Biochemist: The target is PraB, the protein activator of alkane oxidation from Pseudomonas.

Target sequence: MNPYGTALKILALLGLGIWSLASSAFTPWGPFTATGPLTVKYNPALPAATCTLTVHGLANGGVAQLHAATIGGANPICSTVAAQGLPWGWQPTSATAVNFSGMSIRIGTVTCGTGATVLATSWSNAGNSLSASSQPLGGCTLQSLTLTTSPALTLP

Starting minibinder: DRKYNAYETLMLLLAFQKELKKKNGGSKDDLAKQLDFLVEFIIELSKKGDKFSADEILKSFEEFRKEKGKKKFSEEFKKSFYEFIEKYEKENQ

All structures and outcomes here are computed predictions, not measurements.

What happens on changing the binder's leucine 35 to threonine?

Structural biologist: Leu35, in helix 2, rests against the target's Ile77, Thr80, Ile107 and Gly108. The variant is predicted to bind far worse than the start. Threonine reaches only Thr80 and Gly108, and contacts elsewhere disappear too. It is probably too short and polar for the isoleucine patch.

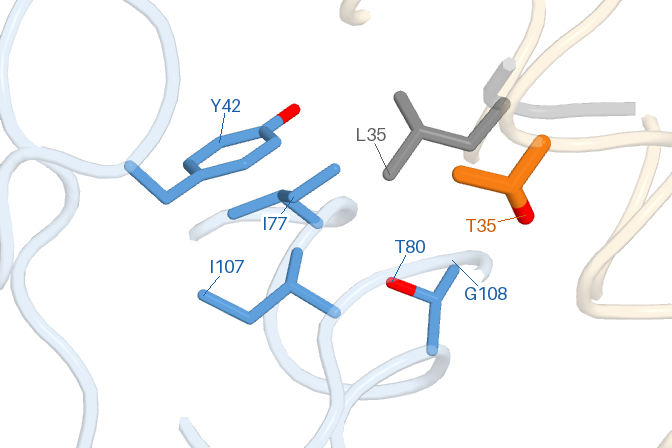
Leucine 35 (gray) to threonine (orange), with target Tyr42, Ile77, Thr80, Ile107 and Gly108 in blue. Each close-up shows one of several predicted models, with close polar atoms joined by dashes; the text counts only contacts that most of the models share.

Biochemist: And leucine 31 to asparagine with aspartate 36 to histidine?

Structural biologist: In helix 2, Leu31 touches target Thr80, and Asp36 hydrogen-bonds to target Thr109. Computed binding goes down sharply. No reliable bound arrangement emerges, and the edits' effects cannot be separated.

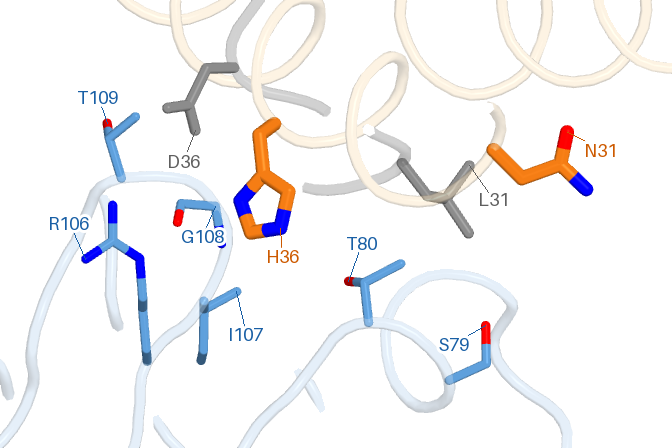
Leucine 31 to asparagine and aspartate 36 to histidine, with target residues including Thr80 and Thr109.

Biochemist: What about leucine 31 to phenylalanine alone?

Structural biologist: Replacing that leucine beside target Thr80 is predicted to be damaging. The ring meets target Ser79 and Thr80, but binder Lys28 loses its packing against Thr80, perhaps through crowding.

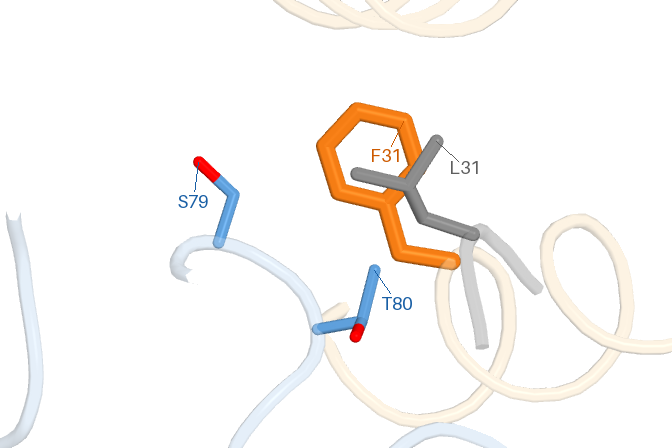
Leucine 31 to phenylalanine, beside target Ser79 and Thr80.

Biochemist: Lysine 28 to tyrosine?

Structural biologist: Lys28, in helix 2, lies against target Thr80 and hydrogen-bonds to the backbone of Val81. The variant is predicted to bind much worse, with no dependable placement. A rigid ring may be unable to mimic lysine's flexible reach.

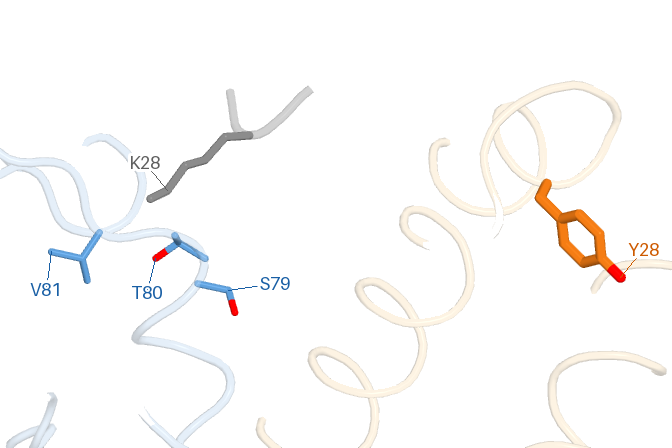
Lysine 28 to tyrosine, laid onto the earlier design's pose, with target Ser79, Thr80 and Val81.

Biochemist: How does aspartate 36 to asparagine fare?

Structural biologist: Asp36 hydrogen-bonds to both the backbone and side chain of target Thr109. Computed binding goes down. Asparagine keeps the side-chain bond but loses the backbone one, suggesting that a carboxylate is the better acceptor here.

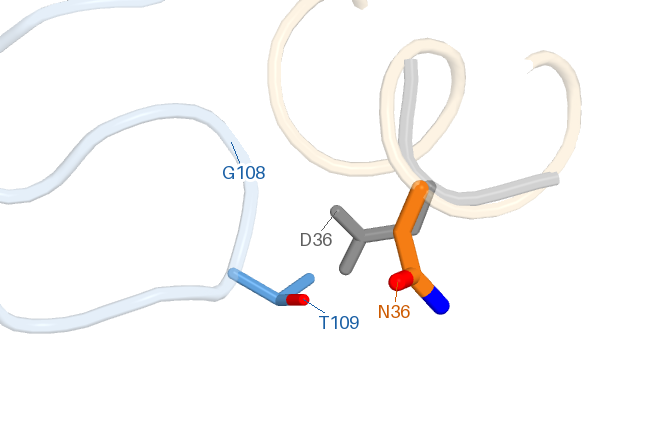
Aspartate 36 to asparagine, near target Gly108 and Thr109.

Biochemist: And tyrosine 7 to alanine?

Structural biologist: Tyr7, in helix 1, leans on target Pro47 and hydrogen-bonds to Asn75. The edit is predicted to be very damaging, and the binder's position becomes uncertain. A methyl group presumably replaces neither ring nor hydroxyl.

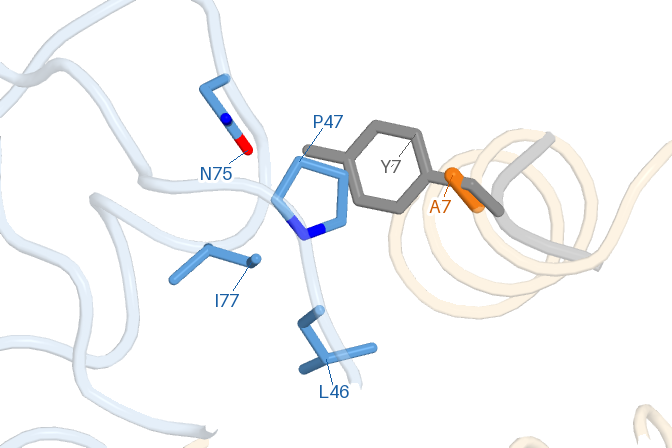
Tyrosine 7 to alanine, with target Leu46, Pro47, Asn75 and Ile77.

Biochemist: Leucine 10 to isoleucine, together with isoleucine 43 to leucine?

Structural biologist: Leu10 in helix 1 touches target Leu46, and Ile43 in helix 2 touches target Ala45. Computed binding falls steeply, leaving no trustworthy pose. Both edits preserve hydrophobicity, so branching may matter at one or both positions.

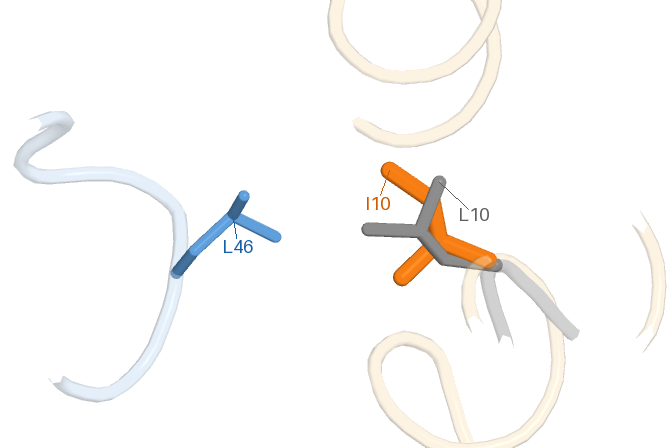
Leucine 10 to isoleucine, beside target Leu46.

Biochemist: What about the binder's phenylalanine 77 to tyrosine?

Structural biologist: This helix 4 residue has no steady contact with the target. The variant is predicted to bind better and replaces the start as the incumbent. Tyrosine makes no steady contact either, so the interface does not explain the gain.

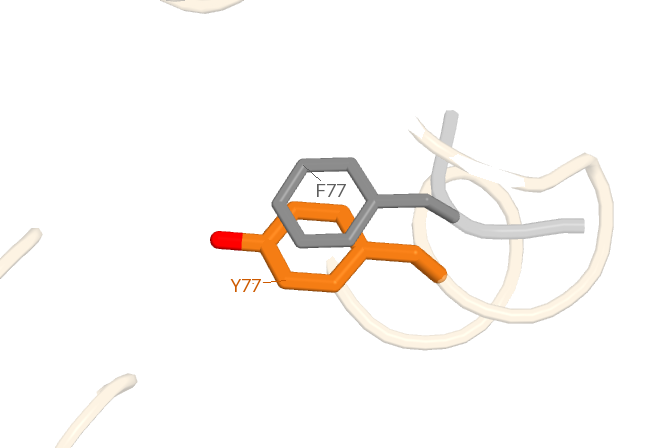
Phenylalanine 77 to tyrosine, with no target residue close enough to draw.

Biochemist: Leucine 13 to phenylalanine with lysine 51 to aspartate?

Structural biologist: Neither Leu13, in helix 1, nor Lys51, in a loop, consistently touches the target. Computed binding goes down relative to the incumbent. The replacements also stay off the interface, so contacts offer no reason.

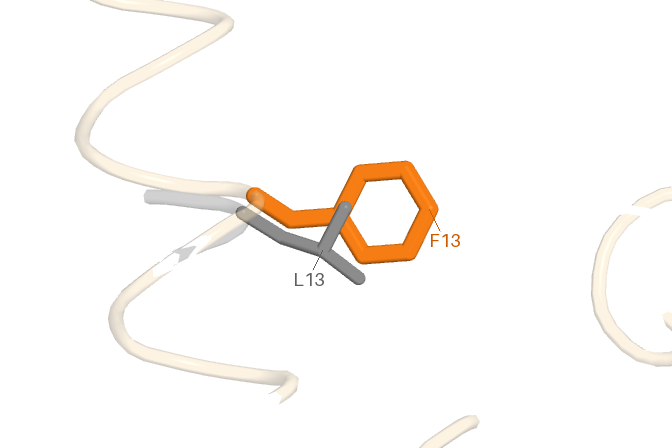
Leucine 13 to phenylalanine, with no target residue within drawing range.

Biochemist: Alanine 15 to serine?

Structural biologist: Ala15, in helix 1, sits against target Pro76. The edit is predicted to be advantageous and joins Tyr77 in the incumbent. Serine only grazes Pro76, which leaves the improvement unexplained.

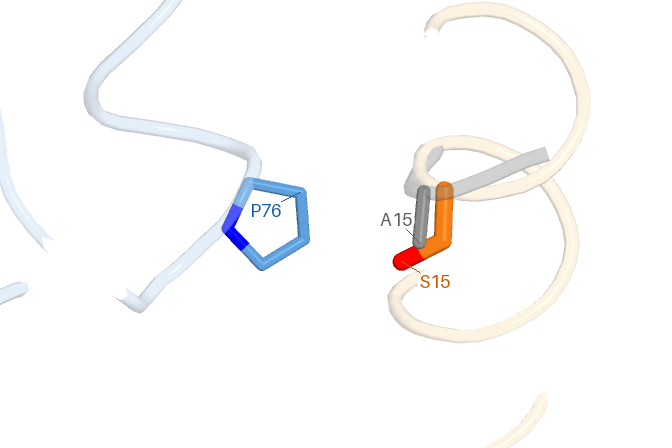
Alanine 15 to serine, beside target Pro76.

Biochemist: And lysine 18 to histidine plus alanine 32 to valine?

Structural biologist: Lys18, in helix 1, hydrogen-bonds to target Ser79, while Ala32, in helix 2, lies against target Gly108. The pair is predicted to bind far worse. Histidine scarcely reaches Ser79, and valine adds contact with target Thr80. Binder Asp29 loses its salt bridge to target Arg106, and binder Leu31 comes away from Ser79 and Thr80. Either edit could be responsible.

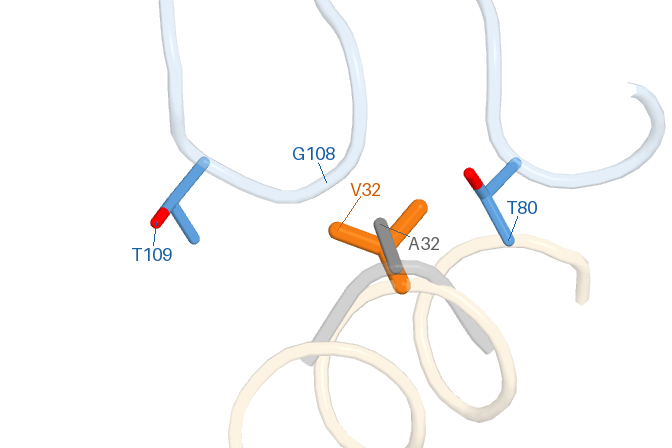
Alanine 32 to valine, with target Thr80, Gly108 and Thr109.

Biochemist: What does leucine 14 to arginine do?

Structural biologist: Leu14, in helix 1, covers target Pro76 and Ile77. Computed binding drops heavily, and no convincing complex emerges. Burying a charge against that nonpolar surface is probably costly.

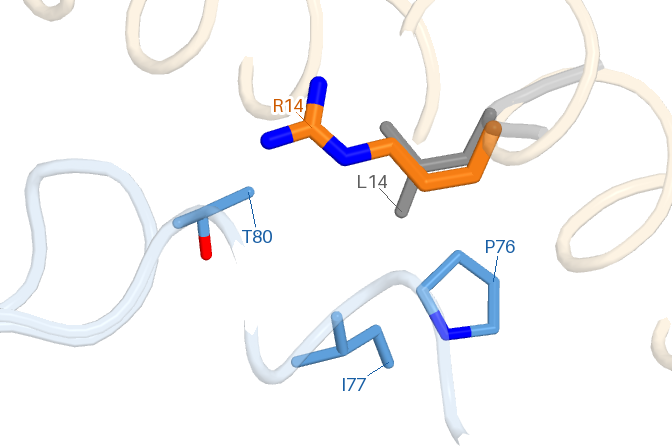
Leucine 14 to arginine, laid onto the earlier design's pose, with target Pro76, Ile77 and Thr80.

Biochemist: Alanine 32 to isoleucine, by itself?

Structural biologist: Enlarging the residue facing target Gly108 is predicted to be severely damaging. Isoleucine touches Thr80 as well, but the salt bridge to target Arg106 disappears again. Extra bulk plausibly props helix 2 away from the target.

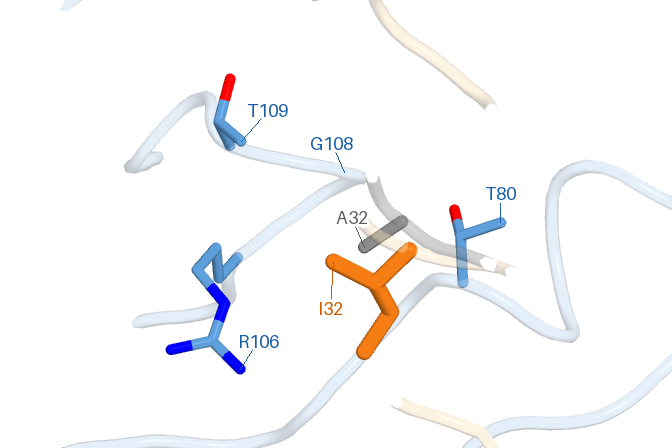
Alanine 32 to isoleucine, with target Thr80, Arg106, Gly108 and Thr109.

Biochemist: Tyrosine 7 to valine with alanine 32 to serine?

Structural biologist: In the incumbent, Tyr7 contacts target Leu46, Pro47 and Asn75, and Ala32 meets target Gly108. This variant is predicted to bind much worse. Valine retains only Pro47, while serine adds hydrogen bonds to target Arg106 and the Thr80 backbone. Losing tyrosine may outweigh those bonds, though serine's own effect is unknown.

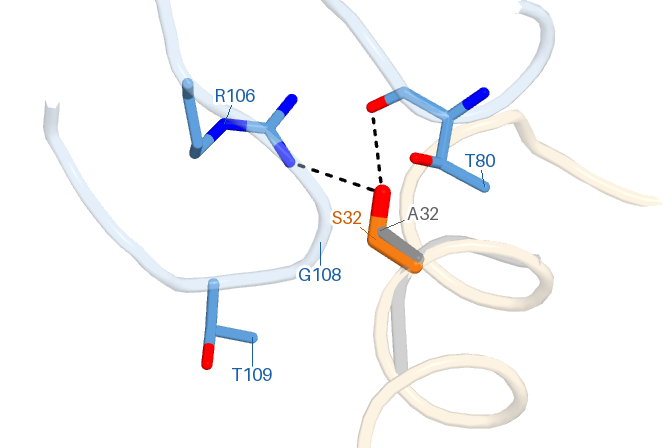
Alanine 32 to serine, with target Thr80, Arg106, Gly108 and Thr109.

Biochemist: How about serine 15 to tyrosine?

Structural biologist: Ser15 just brushes target Pro76. With tyrosine, computed binding goes down, although the new residue packs against Pro76 and hydrogen-bonds to the backbone of target Ala74. Those contacts do not explain the decline; the position may simply suit a small residue.

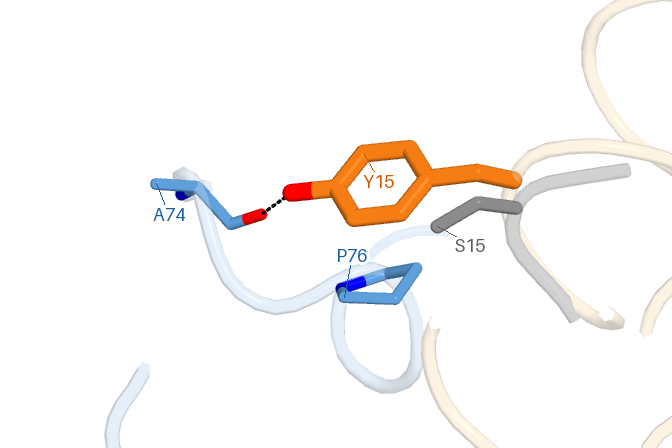
Serine 15 to tyrosine, near target Ala74 and Pro76.

Biochemist: Valine 39 to leucine?

Structural biologist: Val39, in helix 2, lightly touches target Tyr42, Asn43 and Leu46. The edit is predicted to be highly damaging. Leucine packs against Leu46 and binder Lys28 gains contacts, but hydrogen bonds to target Asn75 and the Thr109 backbone vanish, as does packing on Ala45. The longer side chain may shift the whole binder.

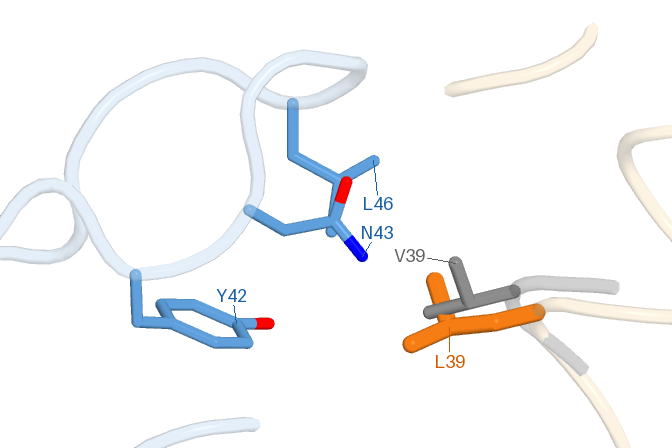
Valine 39 to leucine, with target Tyr42, Asn43 and Leu46.

Biochemist: And leucine 12 to valine with lysine 21 to asparagine?

Structural biologist: Both sit in helix 1 without steady target contacts. Computed binding goes up, making this variant the incumbent. Neither new residue engages the target, but binder Lys28 gains a hydrogen bond to the backbone of target Ser79. The effect may be indirect, and neither edit can be credited alone.

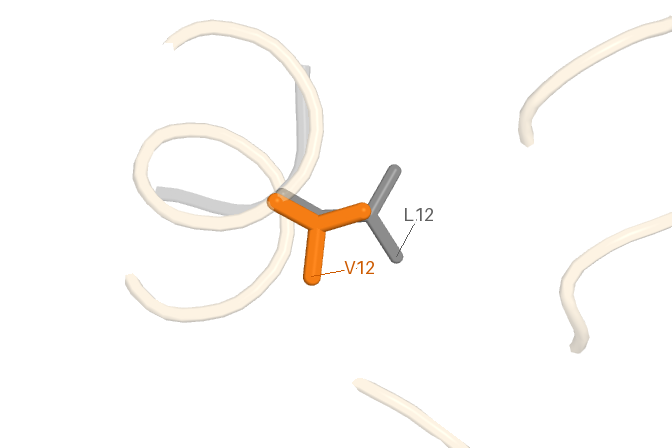
Leucine 12 to valine, with no target residue near enough to show.

Biochemist: Which design ranks best overall?

Structural biologist: That incumbent, carrying Val12, Ser15, Asn21 and Tyr77. It is predicted to bind far better than the start, with a confidently modelled interface.

Its sequence: DRKYNAYETLMVLLSFQKELNKKNGGSKDDLAKQLDFLVEFIIELSKKGDKFSADEILKSFEEFRKEKGKKKFSEEYKKSFYEFIEKYEKENQ

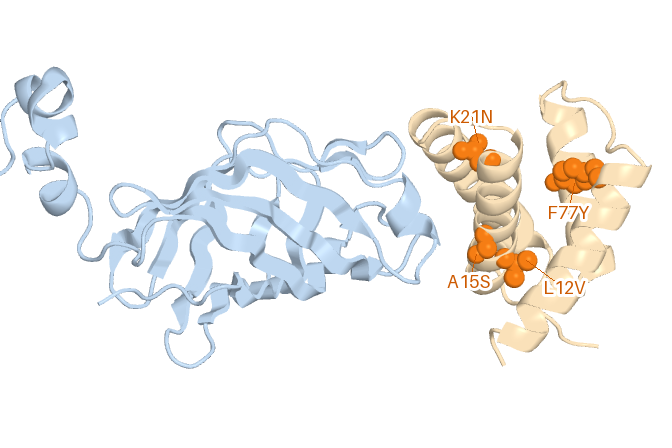
The final complex, with the target pale blue, the binder pale orange and side chains differing from the start as orange spheres.

Biochemist: So what does this target want from a binder?

Structural biologist: The predictions favor a closely fitted hydrophobic face. Binder Met11 and Leu14 cover target Pro76 and Ile77, with binder Leu31 and Leu35 around target Thr80. Binder Leu10, Val39 and Ile43 meet the target's Ala45 and Leu46.

Around that face, they favor specific polar partners: Tyr7 for target Asn75, Lys18 for target Ser79, Lys28 for the target backbone at Ser79 and Val81, Asp29 for target Arg106, and Asp36 for target Thr109. Small residues are preferred at binder positions 15 and 32, serine and alanine respectively.

They disfavor arginine at binder position 14, a short polar residue at 35, losing the tyrosine at 7, and extra bulk at 15, 31, 32 or 39, where a new contact often costs an existing one.